Designing a nanobody against the sulfurtransferase TusA

The target is TusA from Pseudomonadota: MEAKQTLDARGLNCPLPILRTKKSLISLQSGETLKVISTDPGSLKDMSSFCSQTGNELLSSQQQGKDFEFVIRKA

The starting nanobody, numbered sequentially along its chain, is: DVQLVESGGGLVQPGGSLRLSCAYSGSSSSEILMDWYRQAPGKERELVAGITLAGSGYADSTNYADSVKGRFTISRDSAKNTVYLQMNSLKPEDTAVYYCNADASRGGTLYAYWGQGTQVTVSS

In silico complex, binder last:
Amino acid sequence: MEAKQTLDARGLNCPLPILRTKKSLISLQSGETLKVISTDPGSLKDMSSFCSQTGNELLSSQQQGKDFEFVIRKA
Amino acid sequence: DVQLVESGGGLVQPGGSLRLSCAYSGSSSSEILMDWYRQAPGKERELVAGITLAGSGYADSTNYADSVKGRFTISRDSAKNTVYLQMNSLKPEDTAVYYCNADASRGGTLYAYWGQGTQVTVSS
């Protein structure tokens, strides 16, 4: 199933991928999903921490080469 | 310190077009998130469109709210340090004060900057 929105955050360094994610989630309704693509290895830990702290659900976290792909469900 | 100046707002008929500009200046880092928000009377401020001014090796990325996809285009002119919001097929519900927002990271700390806003009115 395709996410409601896809956010391309490649080329950004911490903490900017998290900020873009936060901003994108504000525009979504509860239950909608956001796919995020990042190249910053720090985003693996940061995205998990962000979702835990904000109550948004991290549905998946994958690595495709240098890219890190996340799917988040808006709480 | 980053300074933002919006311009390009005005009164336009439904179906018309406007281009908003956000000129940015000051000592900024190489990575900046630039967004346009809008706020209609009695409503909360909402994100309209965003553009990443990414470092070398990556193209700028853009994103749009569903309500404006296909009608609005965000872009930049790096030679002029200006981000644009091209607004086509304008509707009365696009009437709002439009704000430019910049976020930059310095030493891991986020700094947010806002412009003063520019009024867009879509009415017959």
């Amino acid at each position: 199933m395709e996410a409601k929105q896809t956010l391309d955050a490649r080329g950004l360094n911490c903490p900017l991928p998290i900020l873009r994610t936060k901003k994108s989630l504000i525009s979504l309704q509860s239950g909608e999903t956001l796919k995020v693509i990042s190249t910053d290895p720090g985003s693996l830990k940061d995205m998990s921490s962000f979702c835990s702290q904000t109550g948004n659900e991290l549905l998946s976290s994958q690595q495709q080469g240098k890219d890190f792909e996340f799917v988040i469900r808006k709480a | 310190d980053v300074q933002l100046v919006e311009s390009g707002g005005g009164l336009v008929q439904p179906g018309g077009s406007l281009r908003l500009s956000c000129a940015y200046s000051g000592s900024s880092s190489s990575e900046i998130l630039m967004d346009w928000y809008r706020q209609a009377p009695g409503k909360e401020r909402e994100l309209v469109a965003g553009i990443t001014l990414a470092g070398s090796g990556y193209a700028d990325s853009t994103n749009y709210a569903d309500s404006v996809k296909g009608r609005f285009t965000i872009s930049r002119d790096s030679a002029k340090n200006t981000v644009y919001l091209q607004m086509n097929s304008l509707k009365p519900e696009d009437t709002a004060v439009y704000y430019c927002n910049a976020d930059a990271s310095r030493g891991g700390t986020l700094y947010a900057y806002w412009g003063q806003g520019t009024q867009v009115t879509v009415s017959s």

Every structure and binding effect described here is a computational prediction rather than a measurement.

1. Q: Binder Leu53, in CDR2, has no steady contact with the target. What would you expect L53I to do to binding, if anything? A: Probably strengthen it greatly, and this variant becomes the working design. Ile53 only grazes target Leu12, but binder Gly55 gains a backbone-to-backbone hydrogen bond with target Gly11. Isoleucine branches close to the backbone, which may help shape the loop for that bond.

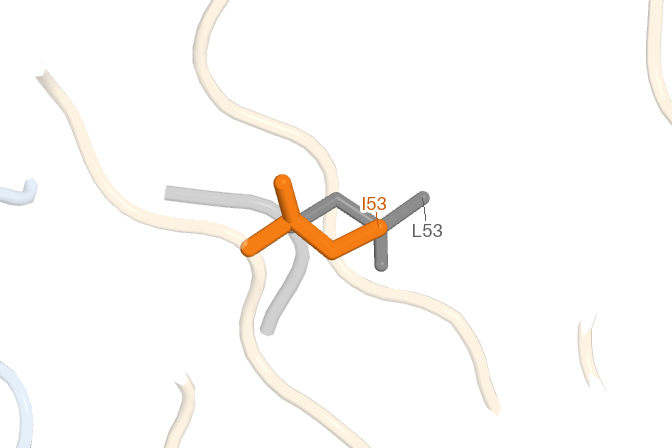
L53I, with the old side chain gray and the new one orange; target residues, blue in these close-ups, are too distant to appear here. Throughout, dashed lines are the polar contacts of just the one model drawn; some don't hold up in repeat predictions, and the text doesn't count them.

2. Q: Binder Leu110, in CDR3, rests against target Pro15 and Leu19. Which direction does predicted binding move with L110P? A: Downward, so Leu110 stays. Proline reaches only Pro15, and the salt bridge from binder Asp66 to target Lys4 also disappears. Either loss could contribute.

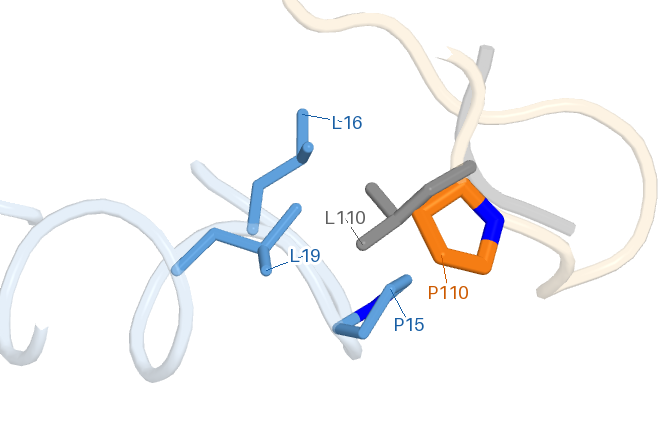
L110P beside target Pro15, Leu16 and Leu19.

3. Q: Binder Ile32, in CDR1, makes no lasting target contact. Is I32P a help, a hindrance, or neither? A: A large predicted hindrance, and it is dropped. The complex cannot be modelled with confidence. Proline restricts the backbone and lacks an amide hydrogen, so it may disturb the neighboring binder residues Glu31 and Leu33, which do touch the target.

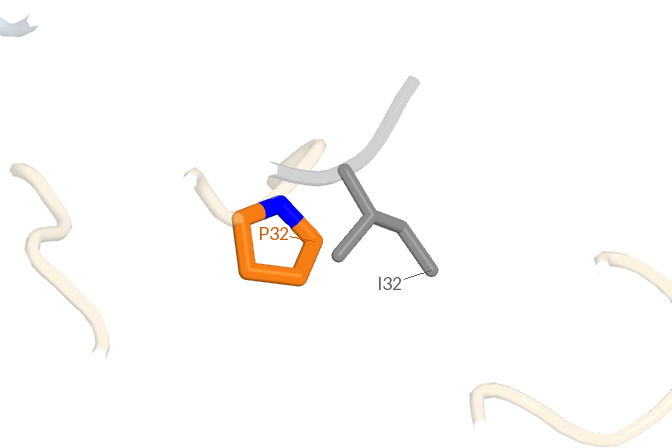
I32P, with no target residue close enough to be drawn.

4. Q: Binder Ala54, in CDR2, lies against target Gly11. Might the A54P variant be expected to bind more poorly? A: No; it should bind better, and it becomes the working design. Pro54 touches the same glycine, so the contacts do not explain the gain. Its ring may hold the loop in a shape that already suits the target.

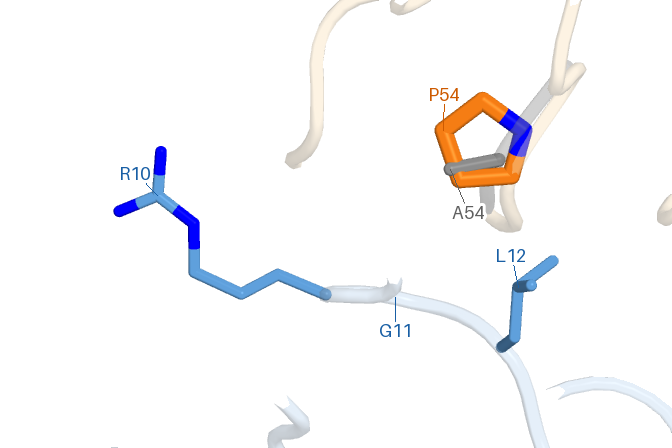
A54P near target Arg10, Gly11 and Leu12.

5. Q: Binder Asp103, in CDR3, touches target Leu19 and forms a salt bridge with target Lys23. Is predicted binding gained or reduced with D103P? A: Sharply reduced, so Asp103 remains. No reliable arrangement of the complex emerges. The replacement removes a negative partner for the lysine and constrains the backbone, and either could be costly.

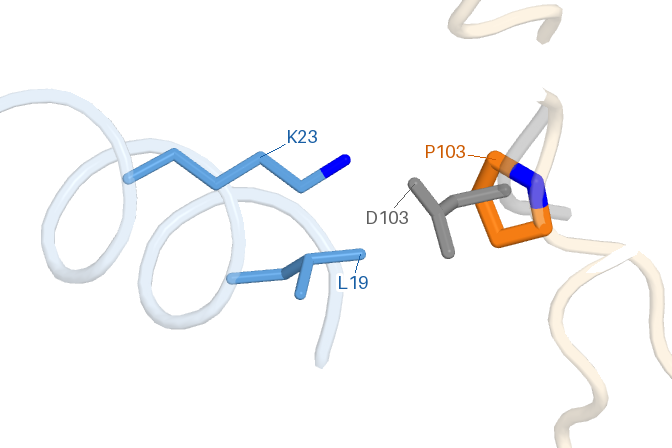
D103P beside target Leu19 and Lys23.

6. Q: Binder Leu110 still touches target Pro15 and Leu19. With Pro54 now in the working design, what would you expect L110P to do? A: Probably next to nothing, and Leu110 is retained. Proline again gives up Leu19, but this time no other contact is lost. Touching Leu19 from this position therefore seems dispensable, and the effect of a replacement may depend on the rest of the binder.

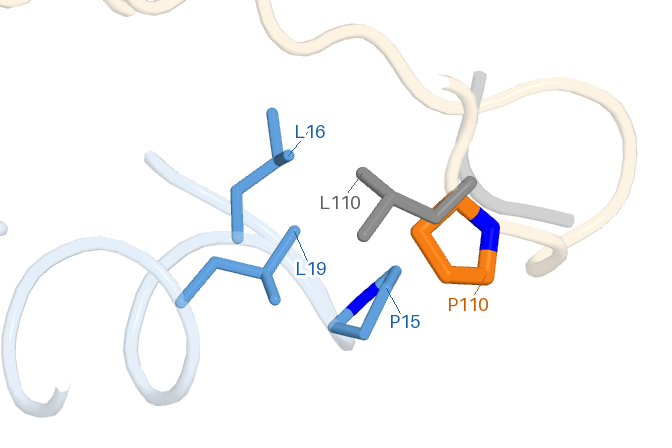
L110P in the Pro54 design, with target Pro15, Leu16 and Leu19.

7. Q: Binder Asp35, in CDR1, forms salt bridges with target Arg20 and Lys23. Which way does modelled binding move with D35Q? A: Steeply downward, and the variant is set aside. Gln35 only brushes Lys23. Binder Asn63 gains a hydrogen bond to Arg20, while the backbone of binder Ile51 loses one. A neutral amide seems a poor substitute for a negative charge facing two positive side chains.

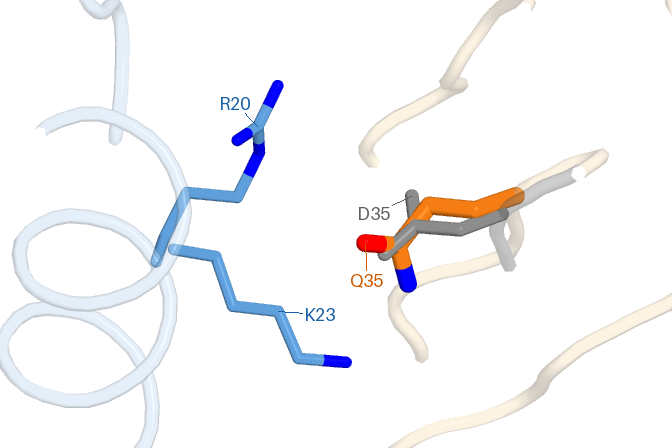
D35Q with target Arg20 and Lys23.

8. Q: Binder Leu33, in CDR1, nestles among target Leu12, Leu16, Leu19 and Arg20. What is your verdict on L33F: help, hindrance, or neither? A: A major hindrance in the prediction, so Leu33 stays. The variant has no dependable modelled position on the target. Phenylalanine is also hydrophobic, but its broad, rigid ring probably fits badly in a space that suits leucine.

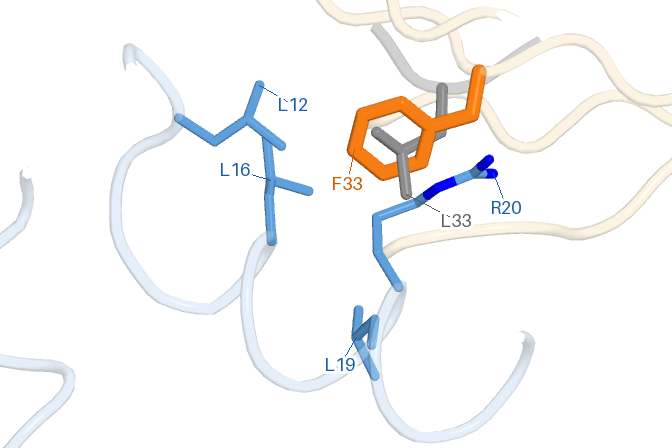
L33F among target Leu12, Leu16, Leu19 and Arg20.

9. Q: Binder Ile53, in CDR2, only grazes target Leu12. Might the I53W variant be expected to bind more poorly? A: Yes, much poorer binding is expected, and Ile53 is kept. How this variant sits on the target is uncertain. Tryptophan's bulk may distort CDR2, suggesting that a position with little direct contact can still be selective.

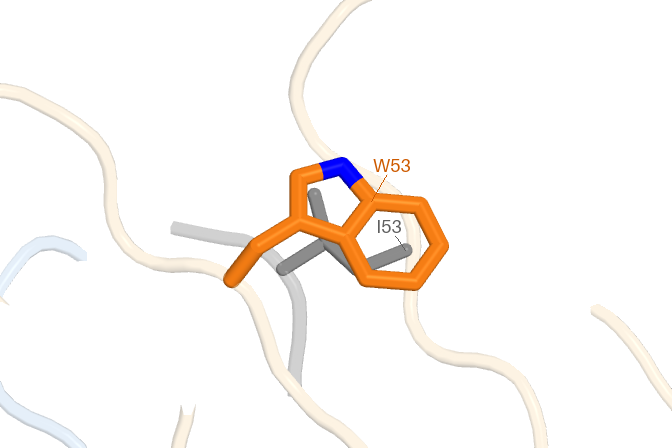
I53W laid onto the earlier design's pose, with no target residue near enough to show.

10. Q: Binder Leu33 again contacts target Leu12, Leu16, Leu19 and Arg20. Is computed binding gained or reduced with L33V? A: Greatly reduced, and the working design is unchanged. Valine touches only Arg20, and the backbone of binder Ile51 loses its hydrogen bond to that arginine. Valine appears too short to reach the three leucines. Taken with the phenylalanine result, this points to a need for the right size and shape.

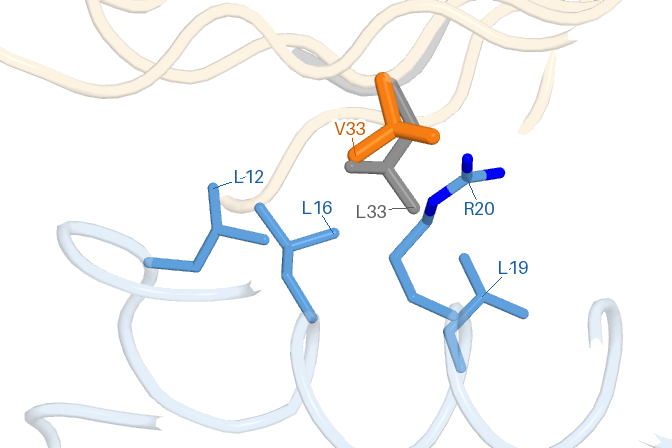
L33V among target Leu12, Leu16, Leu19 and Arg20.

11. Q: Binder Gly108, in CDR3, makes only glancing contact with target Pro15. What would you expect G108R to do to binding? A: Probably strengthen it, and the replacement joins the working design. Arg108 likewise just brushes Pro15, while binder Ser105 now settles against that proline. Replacing a flexible glycine may steady the loop, though these small contact changes leave the reason unclear.

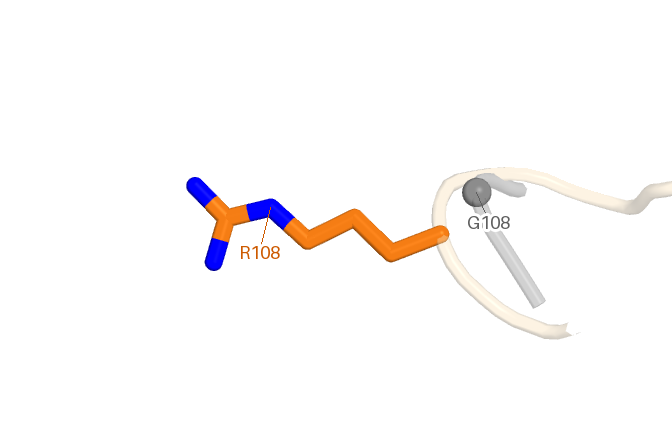
G108R, with no target residue within drawing range.

12. Q: Binder Gly55, in CDR2, shares a backbone-to-backbone hydrogen bond with target Gly11. Which direction does predicted binding take with G55R? A: Upward, and Arg55 is carried forward. It preserves that bond, lies against Gly11, and adds hydrogen bonds to the Gly11 backbone and to target Asn13. Arginine's length and several hydrogen bond donors probably suit this polar stretch of target loop.

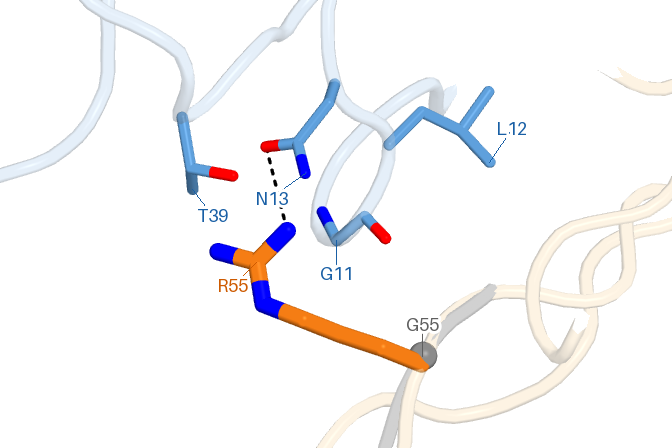
G55R near target Gly11, Leu12, Asn13 and Thr39.

13. Q: Binder Glu31, in CDR1, touches target Leu12 and Asn13 and hydrogen bonds to the Asn13 backbone. Would you call E31I a help, a hindrance, or neither? A: A severe predicted hindrance, so Glu31 stays. The modelled complex is too uncertain to read contacts from. Isoleucine's side chain cannot form hydrogen bonds, and its branched shape may also fit poorly.

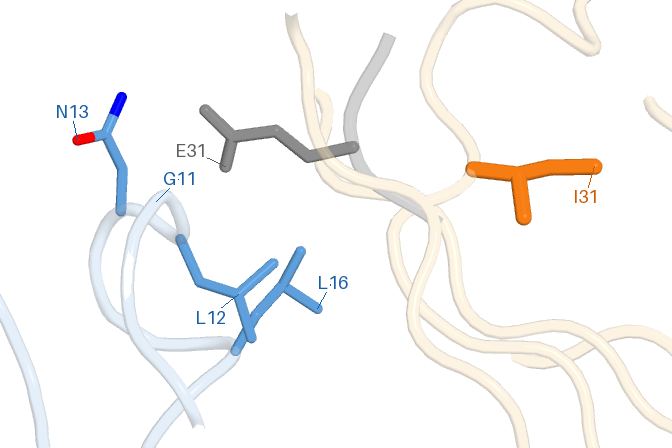
E31I laid onto the earlier design's pose, with target Gly11, Leu12, Asn13 and Leu16.

14. Q: Binder Tyr58, in CDR2, covers target Arg10, Gly11 and Thr39. Might the Y58V variant be expected to bind more poorly? A: Yes, poorer binding is expected, and it is not adopted. Valine reaches only Gly11, and binder Arg55 loses both of its added hydrogen bonds. The aromatic ring probably supplies a broad contact surface and helps position the arginine.

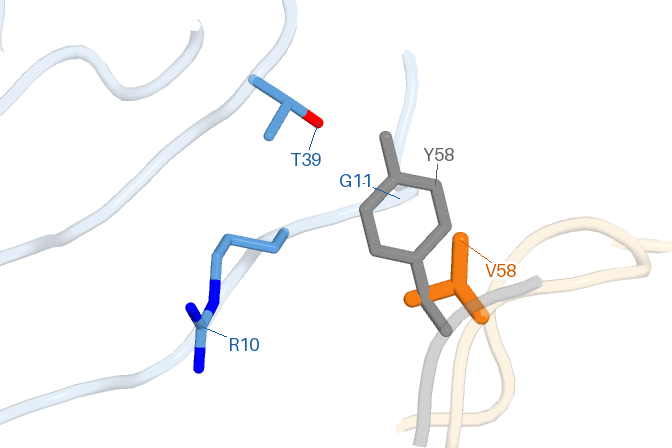
Y58V with target Arg10, Gly11 and Thr39.

15. Q: Binder Pro54, in CDR2, sits against target Gly11. Is predicted binding gained or reduced with P54I? A: Heavily reduced, so Pro54 remains. Isoleucine touches target Leu12 as well as Gly11, but binder Arg55 loses its backbone-to-backbone bond and packing with Gly11, along with its bond to target Asn13. Since proline also outdid alanine, loop shape seems to matter more here than extra hydrophobic contact.

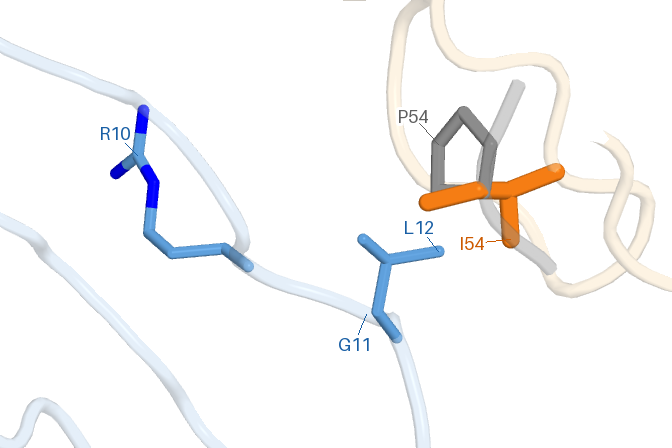
P54I near target Arg10, Gly11 and Leu12.

16. Q: Binder Asp35 still pairs with target Arg20 and Lys23. What would you expect D35G to do to binding? A: Probably weaken it greatly, and Asp35 is retained. Glycine has no steady target contact. Binder Glu31 and Arg55 each lose a hydrogen bond to the target backbone, and binder Asp66 loses its salt bridge to target Lys4. As with glutamine, the missing charge is the likely cause, here with effects across the interface.

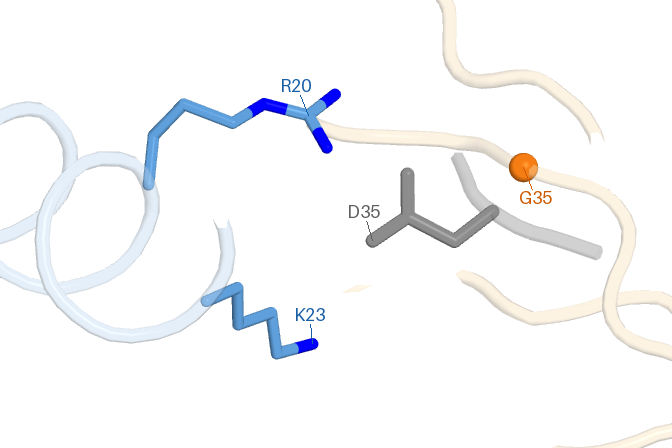
D35G with target Arg20 and Lys23.

17. Q: Binder Ile53 remains in faint contact with target Leu12. Which way does modelled binding move with I53L, which restores the starting residue? A: Downward, so Ile53 stays. Leucine grazes Leu12 too, but binder Thr52 loses a hydrogen bond to target Arg20, and the bridge from binder Asp66 to target Lys4 goes. Again, isoleucine's advantage seems indirect, perhaps through how it supports the loop.

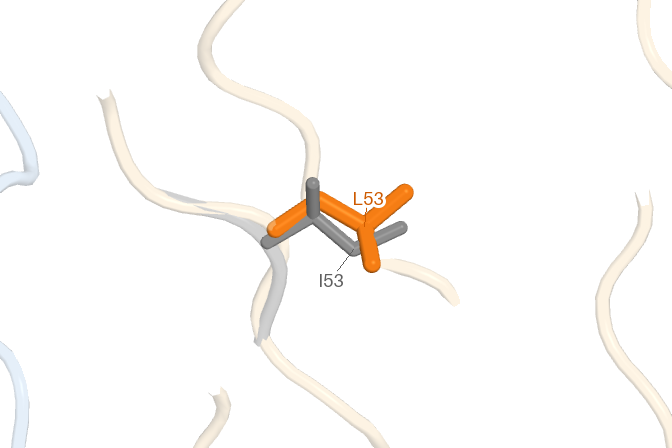
I53L, with no target residue close enough to appear.

18. Q: Binder Glu31 lies against target Leu12 and Asn13, bonding to the latter's backbone. What is your verdict on E31Y: help, hindrance, or neither? A: A predicted hindrance, though milder than isoleucine, and it is left out. Tyrosine still touches Asn13 but gives up Leu12 and the hydrogen bond. Binder Leu110 gains contact with target Leu16, apparently without making up the loss. Both replacements suggest that glutamate's flexible, hydrogen-bonding side chain matters.

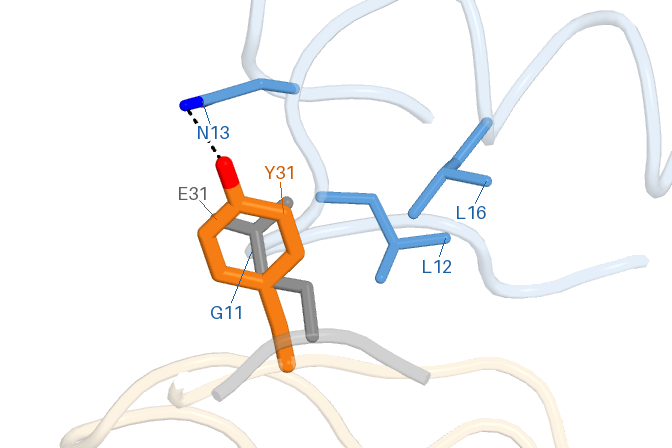
E31Y near target Gly11, Leu12, Asn13 and Leu16.

19. Q: Binder Asp103, in CDR3, touches target Leu19 and pairs with target Lys23. Might the D103R variant be expected to bind more poorly? A: Yes, far poorer binding is expected, and Asp103 stays. Arginine keeps the Leu19 contact but loses the salt bridge. Binder Leu47 comes to rest against Lys23, while binder Asn101 loses its hydrogen bond to that lysine and binder Asp66 its bridge to target Lys4. Like proline, arginine removes a negative charge, and it probably repels Lys23 as well.

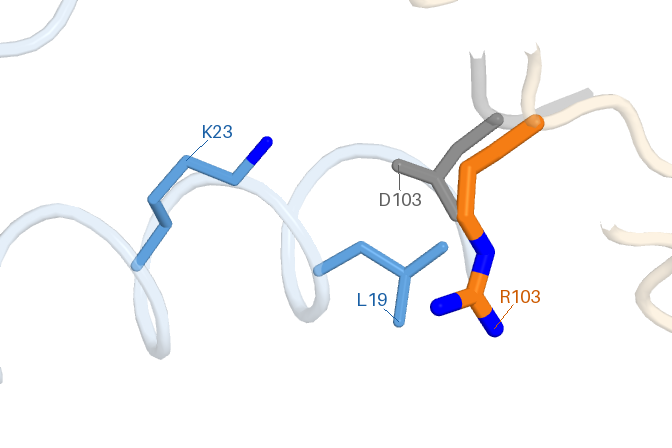
D103R beside target Leu19 and Lys23.

The best design overall carries L53I, A54P, G55R and G108R, and is predicted to bind far better than the starting nanobody: DVQLVESGGGLVQPGGSLRLSCAYSGSSSSEILMDWYRQAPGKERELVAGITIPRSGYADSTNYADSVKGRFTISRDSAKNTVYLQMNSLKPEDTAVYYCNADASRGRTLYAYWGQGTQVTVSS

Its interface is modelled with confidence. It includes a salt bridge from binder Arg108 to target Asp46, which was not apparent when that replacement was introduced.

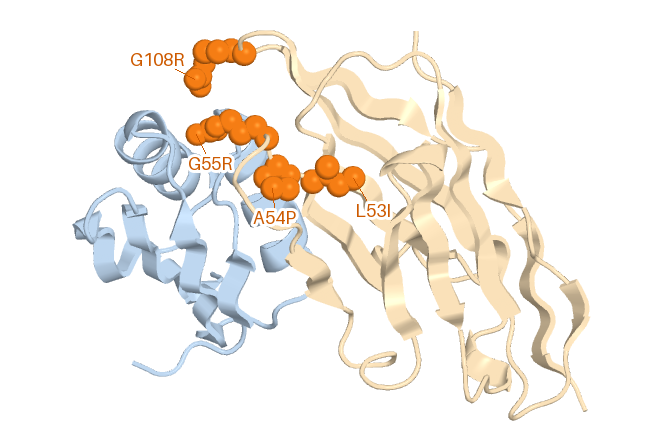
The final complex, with the target pale blue, the binder pale orange, and side chains that differ from the start as orange spheres.

What does this target want from a binder? On the helical surface bearing target Leu16, Leu19, Arg20 and Lys23, the predictions favor a leucine flanked by negative charges. Binder Leu33 fits against the target's leucines, Asp35 pairs with Arg20 and Lys23, and Asp103 also pairs with Lys23.

Along the target loop from Arg10 to Asn13, they favor hydrogen bonds and a well-shaped CDR2: binder Glu31 and Arg55 as bonding partners, Ile53 and Pro54 as likely supports, and the broad ring of Tyr58. Arginine is preferred to glycine at binder position 108, while proline at 110 brings no gain.

The predictions argue against removing either aspartate's charge, making Leu33 larger or smaller, replacing Glu31 with isoleucine or tyrosine, shrinking Tyr58, or putting tryptophan at binder position 53 or isoleucine at 54. Proline is favored at binder position 54, but should be avoided at 32 and 103.